# What Does DinB Ask of a Binder?

The target is damage-inducible protein DinB from *Microvenator marinus*; the sequence shown may be one domain of it.

Target sequence: MNEIWEKQAAYNAWMNSRLYELCSALSDEDRKADQGAFFGSVHNTLAHLLLTDLIWMRRLTGDHDVYRFENDAGELVSNPGLDTVLYEDFSKMWARRVTLDEQISEWVKGLEPGAAGRDVGYANMSGKTFSHPLWWAVTHLFNHQTHHRGQLATLLAQMGQDFGTTDLIAHLRINK

Starting binder: MRPLNYSREELREKFEELRAGVSPEMVDRFFEHVRRLLRRRGLGSGYSEDEFLDAFAQVLERFLYELDSI

The two are predicted to dock like this:
């Protein structure tokens, strides 16, 4: 299980790096233009991915300092909502994404054998409580990333940006 | 299996839960999704209150599932 998640974390970082690089070629106006997506814009979709990964890492690690909700000004954000944008500055958002992907990879690498079956408990932002195996949450985290990256790839293609291969197997073959 | 029949009071309470968890811009997007669903159902030129409330409830459930994830 840890090897599978280590590969998924590496793929996640690889895809995010390439996606942010492609988005960096857009103007700030183009990144923030409402394209009709669920969260509206490329920027807002990237912001949602960052926020939800921070939420999950807080739940799974209990480390609210490492995975703090911090805005452009370095101020703590309490009680973020579904579509809260922590970073309006794309370069700051990108820097946080890079750091977070490294932290996720290190966390996965440090998991003990058998951790996947351990029950985890948490409350969501509305106070509803949940308990289930750890592997549900980790599987969801990577699946959620892939889902929204698929939305972003579509938006970018509609904006005339070419995104290379997204295939997990292509990444695995290159990085044996 | 999925209940689409909510009382008006239940829908109001659920909608207030959504409003508390999202920006005003996201509320606008919610209603755009309701309008899109009505159009897909062939109701773009007119609908009853029950037809509206059914579409409203279905879209609201989707948005609340997203909200529950955080």
């Amino acid at each position: 299980m840890n090897e599978i998640w280590e590969k998924q974390a590496a793929y996640n970082a690889w895809m995010n790096s390439r996606l942010y690089e492609l988005c960096s070629a857009l103007s700030d106006e183009d990144r923030k233009a409402d394209q009709g997506a669920f969260f509206g814009s490329v920027h807002n979709t990237l912001a949602h991915l960052l926020l939800t990964d921070l939420i999950w890492m807080r739940r799974l690690t209990g480390d609210h300092d490492v995975y703090r909700f911090e805005n452009d000004a370095g101020e703590l954000v309490s009680n973020p909502g579904l579509d809260t944008v922590l970073y309006e500055d794309f370069s700051k958002m990108w820097a946080r994404r890079v750091t977070l992907d490294e932290q996720i990879s290190e966390w996965v690498k440090g998991l003990e054998p058998g951790a996947a079956g351990r029950d985890v408990g948490y409350a969501n932002m509305s106070g509803k409580t949940f308990s289930h195996p750890l592997w549900w949450a980790v599987t969801h985290l990577f699946n959620h990333q892939t889902h929204h990256r698929g939305q972003l790839a579509t938006l970018l293609a509609q904006m005339g940006q070419d995104f290379g291969t997204t295939d997990l197997i292509a990444h695995l073959r290159i990085n044996k | 299996m999925r209940p689409l029949n909510y009382s008006r009071e239940e829908l109001r309470e659920k909608f207030e839960e959504l409003r508390a968890g999202v920006s005003p811009e996201m509320v606008d997007r919610f209603f755009e999704h309701v309008r899109r669903l009505l159009r897909r159902r062939g109701l773009g030129s007119g609908y009853s209150e029950d037809e509206f409330l059914d579409a409203f409830a279905q879209v609201l459930e989707r948005f609340l599932y997203e909200l529950d994830s955080i």

Nothing here is measured: the structures are predicted, and each verdict on binding is computed from the interface in such a structure.

## Helix 3 against F38 and L82

Problem: In round 1 the template is the starting binder, and three substitutions fall together on its helix 3: R62L, L67M and S69F. R62 packs on the target's F38, L67 just grazes the target's L82, and S69 makes a backbone H-bond to the target's R59. Any predicted binding penalty from the trio?

Solution: None, and no bonus either; predicted binding is about level, and the template stays as it is. L62 still packs on F38, M67 now reaches F38, F39, L82 and D83, and F69 packs on L82. But the binder shifts in its pose, and its V22 loses L82, its M26 loses F38 and its R29 loses a salt bridge with the target's D34. The likely reading is that new oily contacts are offset by these losses.

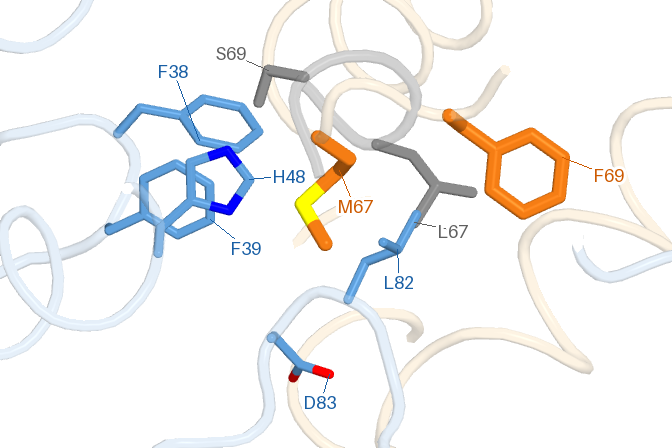
L67M and S69F, with the old binder laid onto the new pose: old side chains gray, new ones orange, and the target's F38, F39, H48, L82 and D83 blue. Throughout, dashed lines are the polar contacts of just the one model drawn; the text goes by what most predictions agree on, which may be fewer bonds.

Problem: Round 2 brings G21N, R36Y and F63M. G21, in helix 1, makes a backbone-to-backbone H-bond with the target's L82. R36, in helix 2, only skims the target's G36, and F63, in helix 3, packs on F38. How do the three look for predicted binding?

Solution: Poor; predicted binding deteriorates, and the template is unchanged. N21 keeps the backbone bond, Y36 holds no lasting contact, and M63 still packs on F38. Elsewhere the binder's E66 gains H-bonds to the target's H48 and H144, while D68 loses its backbone H-bond to N124 and its packing on K128. Trading an aromatic ring for methionine against F38 may contribute, but the round can't separate the three.

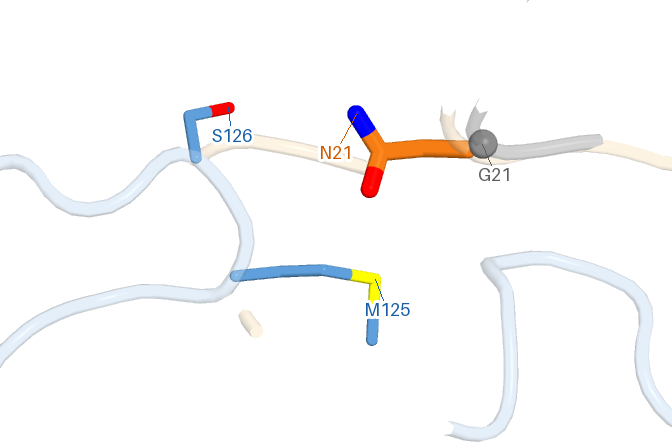
G21N, shown with the target's M125 and S126.

## Helix 2 along the D34 to G40 loop

Problem: Round 3 is a single substitution, R29L. In the template, R29 sits on helix 2, forms a salt bridge with the target's D34, and uses its side chain to H-bond to the backbone of A37 and F38. Does R29L make this binder a better binder, by prediction?

Solution: No, a worse one, so R29 stays in the template. L29 packs on the target's F39 and G40 instead. The binder's H33 picks up H-bonds to the backbone of A37 and F38, so that part of the job is covered. The salt bridge isn't, and the probable reason for the drop is that uncharged leucine can't pair with D34.

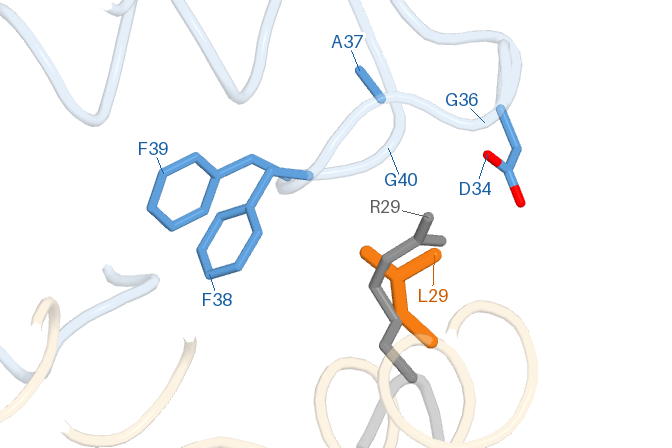
R29L, shown with the target's D34, G36, A37, F38, F39 and G40.

## The C-terminal end, beside R59, M125 and K128

Problem: Round 4 is I70N, at the binder's last residue. I70 packs on the target's I55, G81, L82 and M125, and its backbone H-bonds to R59 and M125. Kindly let me know what you would expect I70N to do to the predicted strength of binding, if anything.

Solution: Probably weaken it, according to the prediction, and the template keeps I70. N70 touches only T52 and M125, and it holds the backbone H-bond to R59 but not the one to M125. The likely reason is polarity: asparagine is a poor match for oily neighbours such as I55 and L82.

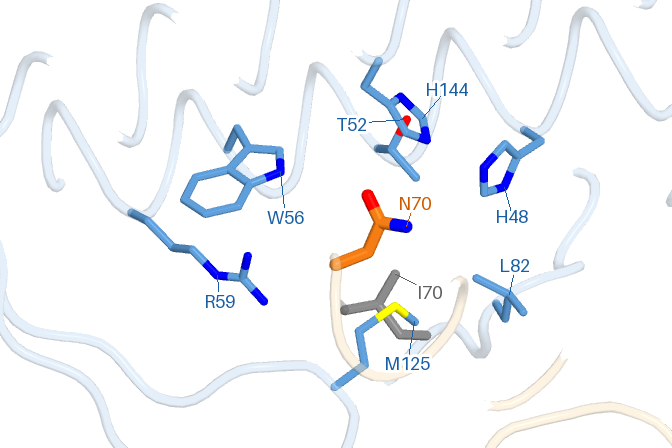
I70N, shown with the target's H48, T52, W56, R59, L82, M125 and H144.

Problem: Round 5 moves two places back, to D68E near the end of helix 3. D68 has a salt bridge with the target's K128, packs on it too, and makes a backbone H-bond to N124. Following D68E, how does the binder compare with the template in its predicted binding to the target?

Solution: It is predicted to bind comparably, and the template keeps D68. E68 preserves all of those contacts and adds packing on the target's F130. Glutamate carries the same negative charge as aspartate, which probably explains why so little changes.

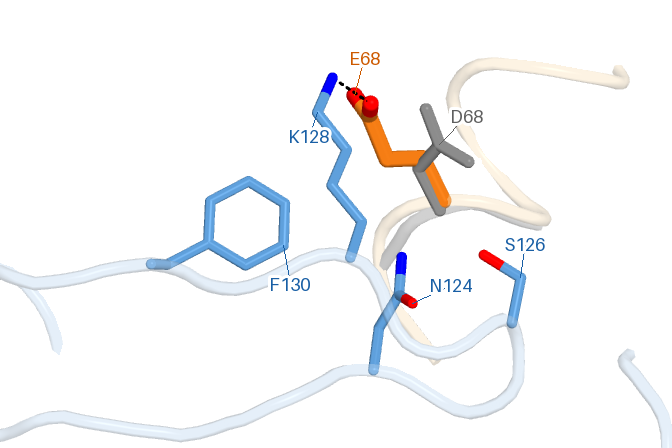
D68E, shown with the target's N124, S126, K128 and F130.

## Helices 2 and 3 together

Problem: Round 6 combines R29Y, R62Q and D68H. In the template, R29 pairs with D34 and H-bonds to the backbone of A37 and F38, R62 packs on F38, and D68 holds K128 and N124. Does this set improve predicted binding, or is it a liability?

Solution: It's a liability, and a large one by prediction; the template stands. Y29 finds a fair replacement set, with H-bonds to D34 and to the backbone of A37 and G40, plus packing on F39 and G40. Q62 hardly meets F38, and H68 only brushes N124 and S126. Two salt bridges, to D34 and K128, are gone, which is a plausible cause, though the shares can't be divided.

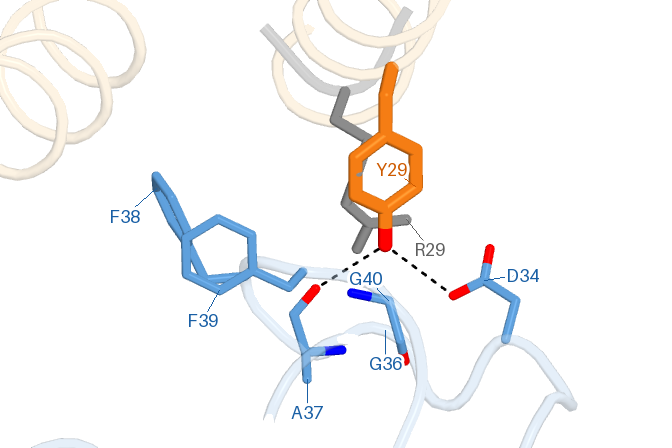
R29Y, shown with the target's D34, G36, A37, F38, F39 and G40.

Problem: Round 7 makes S45D, F63R and I70V. S45 lies in a loop with no lasting target contact, F63 packs on F38, and I70 has its oily pocket of I55, G81, L82 and M125 along with its backbone H-bonds. Any predicted binding penalty here?

Solution: Yes, a heavy one, and the template is untouched. The predicted complex is too uncertain for its contacts to be read. One suspicion is that F63R puts a charge where an aromatic ring met F38, but nothing here isolates it.

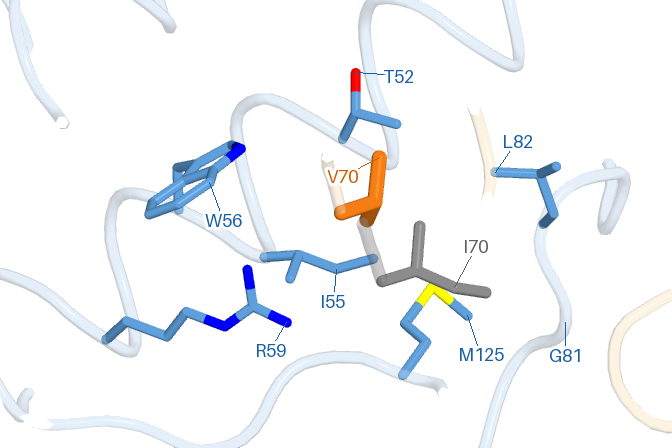
I70V, shown with the target's T52, I55, W56, R59, G81, L82 and M125.

Problem: Round 8 sets R29Y beside L67V and D68K. The template's R29 pairs with D34, L67 grazes L82, and D68 pairs with K128. How does this combination look for predicted binding?

Solution: Poor; predicted binding deteriorates sharply, and none of the three is kept. Again the model settles on no trustworthy arrangement, so there are no new contacts to discuss. D68K sets a positive side chain near the positive K128, and that repulsion may well matter, but it arrives with two companions.

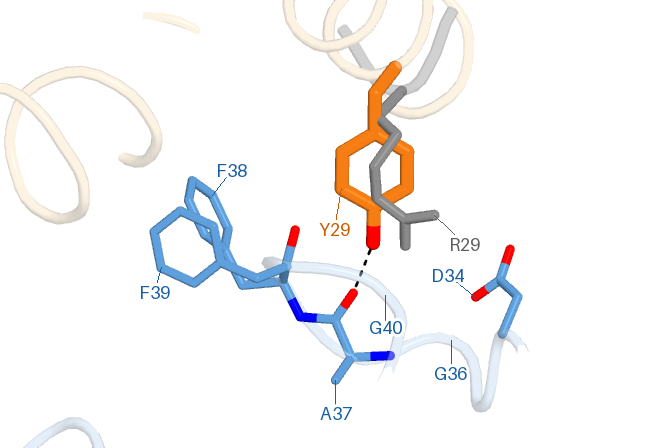
R29Y, shown with the target's D34, G36, A37, F38, F39 and G40.

Problem: Round 9 joins F63M, S69R and I70V. F63 packs on F38, S69 gives a backbone H-bond to R59, and I70 fills its place among I55, G81, L82 and M125. Do they make this a better binder, by prediction?

Solution: No, a much worse one, and the template remains the starting binder. The predicted pose is unreliable once more. With no contacts to go on, the drop can't be explained or pinned to one position.

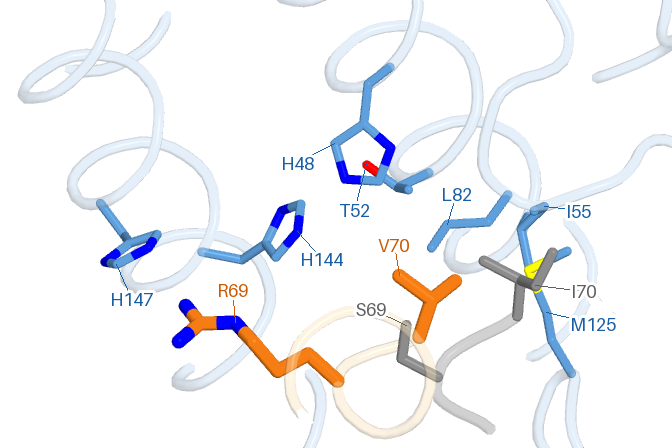
I70V and S69R, shown with the target's H48, T52, I55, L82, M125, H144 and H147.

## Position 63 and the turn after helix 1

Problem: Round 10 is F63Y alone. F63, in helix 3, packs its ring on the target's F38. Kindly let me know what you would expect F63Y to do to the predicted strength of binding, if anything.

Solution: Probably strengthen it, says the prediction, and F63Y enters the template. Y63 still packs on F38, while M26 loses its packing on F38 and D68 its packing on K128. The contact changes therefore don't explain the gain. What can be said is that tyrosine keeps the aromatic ring that F38 already meets.

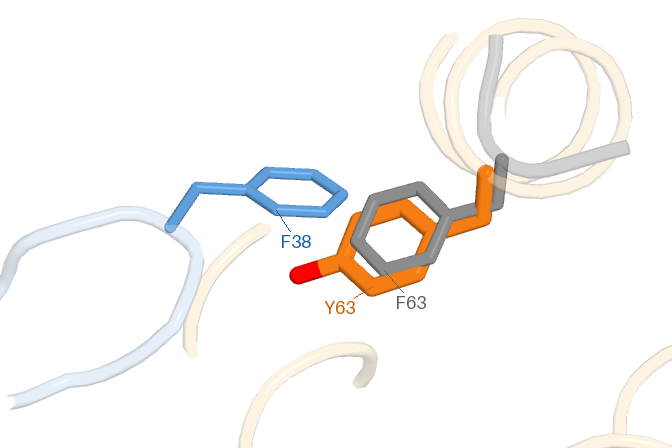
F63Y, shown with the target's F38.

Problem: Round 11 adds G21F, V22I and E32R to that template. G21 has only its backbone H-bond with L82, V22 in the following loop packs on L82, and E32 in helix 2 has no lasting target contact. Following these substitutions, how does the binder compare with the template in predicted binding?

Solution: It is predicted to bind better, and all three join the template. F21 keeps the backbone bond and also packs on the target's M125 and S126. I22 stays on L82, and R32 forms a salt bridge with D34. R29 loses its H-bonds to the backbone of A37 and F38. The new oily contact and the new charge pair are likely helpers, but their shares are unknown.

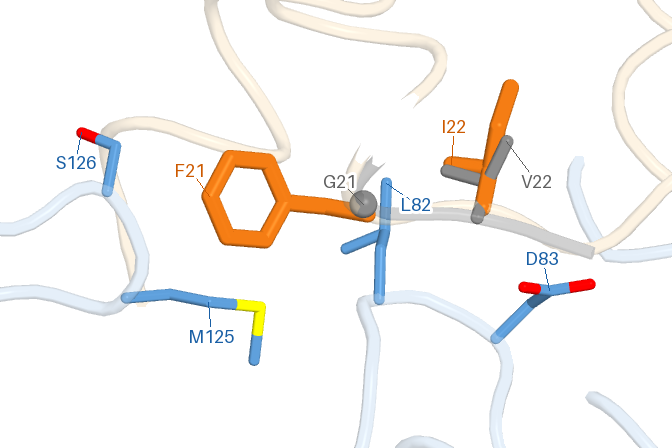
G21F and V22I, shown with the target's L82, D83, M125 and S126.

## The C-terminal residue, beside T52, I55 and M125

Problem: Round 12 makes L4R, D50Q and I70V. Neither L4 nor D50 touches the target. In the current template I70 packs on T52, L82 and M125, with backbone H-bonds to R59 and M125. Does the set improve predicted binding, or is it a liability?

Solution: Neither; it's neutral by prediction, and the template is unchanged. R4 and Q50 stay clear of the target. V70 gives up L82, gains I55 and keeps both backbone bonds. Valine is slightly smaller than isoleucine but just as oily, so an even result is unsurprising.

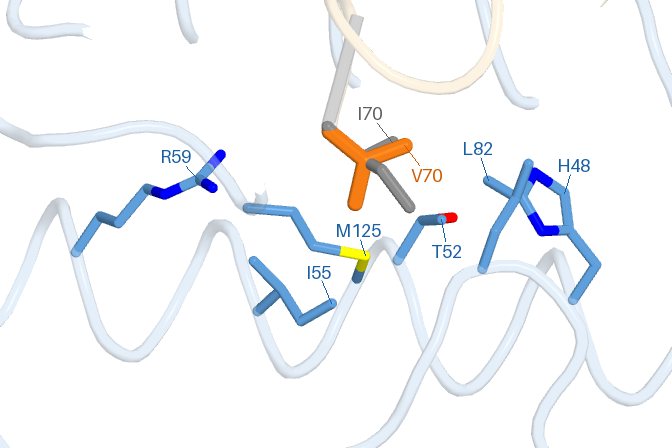
I70V, shown with the target's H48, T52, I55, R59, L82 and M125.

Problem: Round 13 combines R29V, Y65A and I70V. R29 now only skims the loop from D34 to G40, Y65 in helix 3 has no lasting target contact, and I70 is as in the previous round. Any predicted binding penalty?

Solution: None; it's a bonus by prediction, and all three substitutions join the template. V29 packs on G40, A65 touches nothing on the target, and V70 packs on T52 and I55 with its backbone bonds intact. The side chains of H33 and Y63 gain H-bonds to the backbone of F38, and H33 also reaches that of A37. Those bonds may account for the gain. Here R32 already pairs with D34, so losing the arginine at 29 may cost less than it does in round 3.

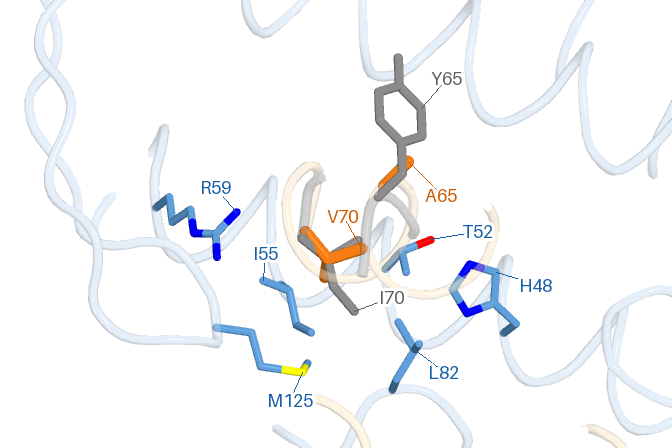
I70V and Y65A, shown with the target's H48, T52, I55, R59, L82 and M125.

Problem: Round 14 makes E66H, L67W and V70Q. E66 H-bonds to three target histidines, H48, H144 and H148, and packs on F38, F39, H48 and L82. L67 packs on M125, and V70 on T52 and I55. How does the trio look for predicted binding?

Solution: Poor; predicted binding deteriorates, and the template holds. H66 keeps the packing but loses all three H-bonds. W67 spreads over G81, L82 and M125, and Q70 H-bonds to T52 but leaves I55. F21 loses M125 and S126. The missing histidine bonds are a likely part of the cost, though not a proven one.

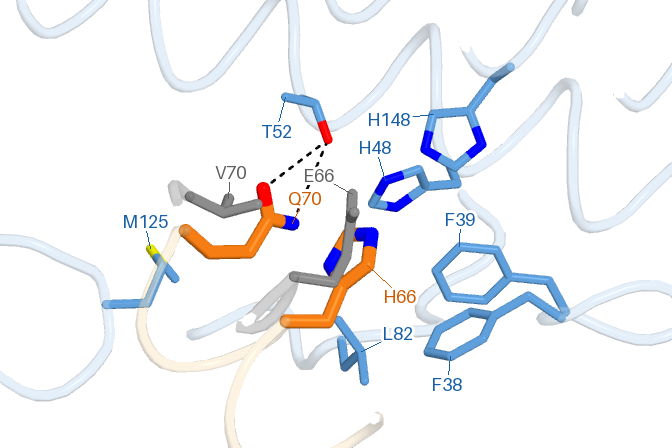
E66H and V70Q, shown with the target's F38, F39, H48, T52, L82, M125 and H148.

## Helices 2 and 3 and the C-terminal end, revisited

Problem: Round 15 makes H33V, R62F and D68P. H33 H-bonds to the backbone of A37 and F38, R62 packs on F38, and D68 pairs with K128 and makes a backbone H-bond to N124. Do these make a better binder, by prediction?

Solution: No, a far worse one, and the template keeps all three original residues. The predicted complex is too doubtful to read. Proline tends to disrupt helices, so D68P is a reasonable suspect, but only a suspect.

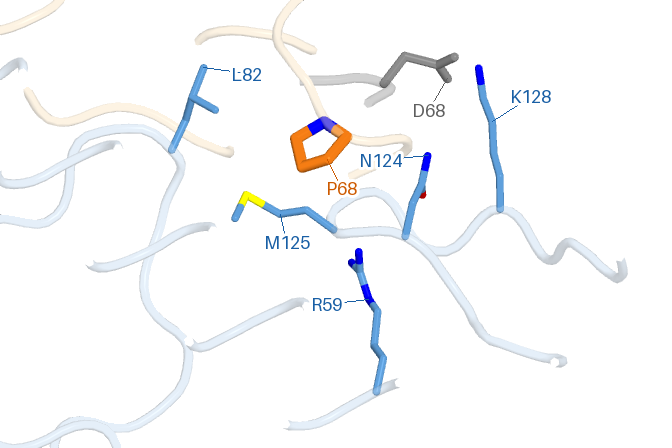
D68P, with the variant laid onto the earlier design's pose and the target's R59, L82, N124, M125 and K128 drawn.

Problem: Round 16 is V70F alone. V70 packs on T52 and I55 and makes backbone H-bonds to R59 and M125. Kindly let me know what you would expect V70F to do to the predicted strength of binding, if anything.

Solution: Probably weaken it, the prediction says, so V70 stays. Yet F70 touches more of the target: L51, T52, I55, P80, G81, L82 and M125, with both backbone bonds kept. Meanwhile E66 loses its packing on H48, and L67 loses M125. Perhaps the larger side chain crowds its neighbours; a longer contact list isn't automatically a better one.

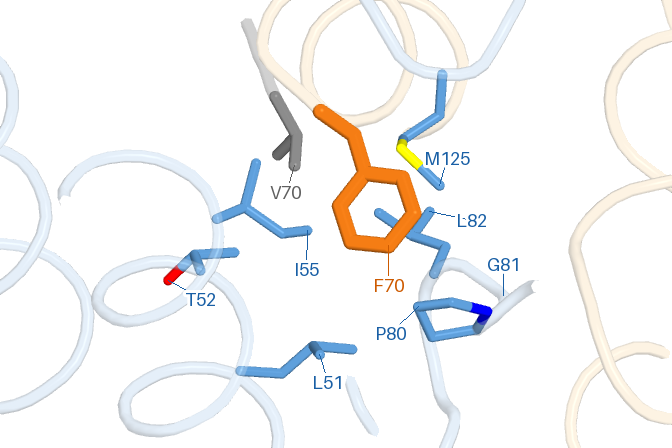
V70F, shown with the target's L51, T52, I55, P80, G81, L82 and M125.

Problem: Round 17 is R36F, also alone. In this template R36, on helix 2, has a salt bridge with D34. Following R36F, how does the binder compare with the template in predicted binding?

Solution: It is predicted to bind worse, and R36 stays. F36 finds no lasting contact on the target. The likely reason is simple: phenylalanine has no charge to offer D34.

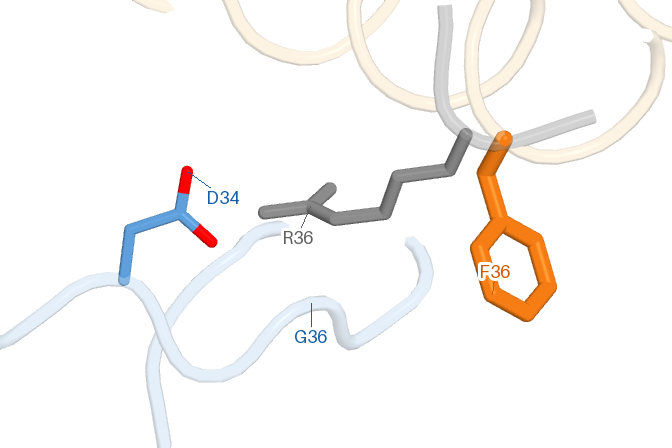
R36F, shown with the target's D34 and G36.

Problem: Round 18 is L67Y. L67, in helix 3, packs on the target's M125. Does L67Y improve predicted binding, or is it a liability?

Solution: It's a liability, and a large one by prediction; the template keeps L67. Y67 packs on both M125 and S126, while F21 loses S126 and E66 loses L82. Tyrosine's extra bulk may disturb those neighbours, but such small contact changes don't fully explain so large a drop.

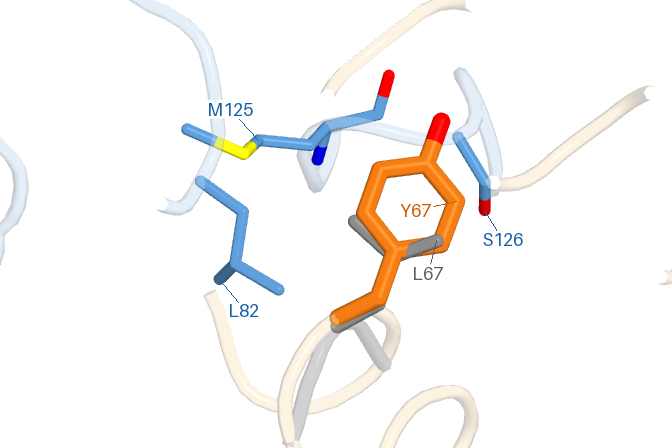
L67Y, shown with the target's L82, M125 and S126.

## The whole interface

The best design overall is the template set in round 13. It carries F63Y, G21F, V22I, E32R, R29V, Y65A and I70V, and it is predicted to bind far better than the starting binder.

Best design: MRPLNYSREELREKFEELRAFISPEMVDVFFRHVRRLLRRRGLGSGYSEDEFLDAFAQVLERYLAELDSV

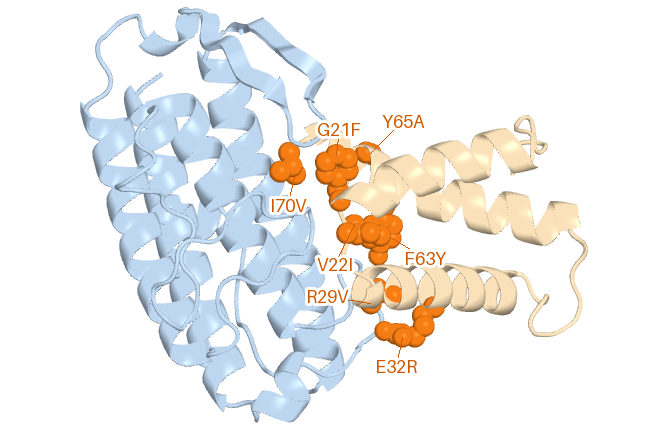
The whole final complex, with the target pale blue, the binder pale orange, and the side chains that differ from the start as orange spheres.

What, then, does this target want? The predictions favor positive charge facing the target's D34. Arginine at 36 is the clearest case, since R36F alone costs binding; arginine at 32 arrives in a favorable group. Position 29 depends on context: leucine hurts in the starting binder, while valine is accepted, among other changes, once R32 is present. Histidine at 33 is worth keeping for its H-bonds to the backbone of A37 and F38, though it is replaced only within a failing group.

Against F38, position 63 favors an aromatic side chain, tyrosine above phenylalanine. Methionine and arginine there appear only in losing groups. Phenylalanine at 21 looks useful beside M125 and S126, with its share untested.

At 66, glutamate suits the histidines H48, H144 and H148. Position 67 favors leucine: tyrosine alone is strongly unfavorable, valine and tryptophan sit in losing groups, and methionine is neutral in a group. Position 68 wants a negative charge to face K128. Glutamate serves as well as aspartate, while histidine, lysine and proline all occur in groups that fall badly.

Position 70 favors a modest oily side chain, valine or isoleucine. Asparagine and phenylalanine each lose alone, one probably too polar and the other perhaps too large. I70V also appears in two failing groups, but its neutral and favorable rounds suggest it isn't the main culprit.

So the predictions advise against removing charges that face D34 or K128, against polar or oversized residues at 70, and against judging a substitution by how many residues it touches.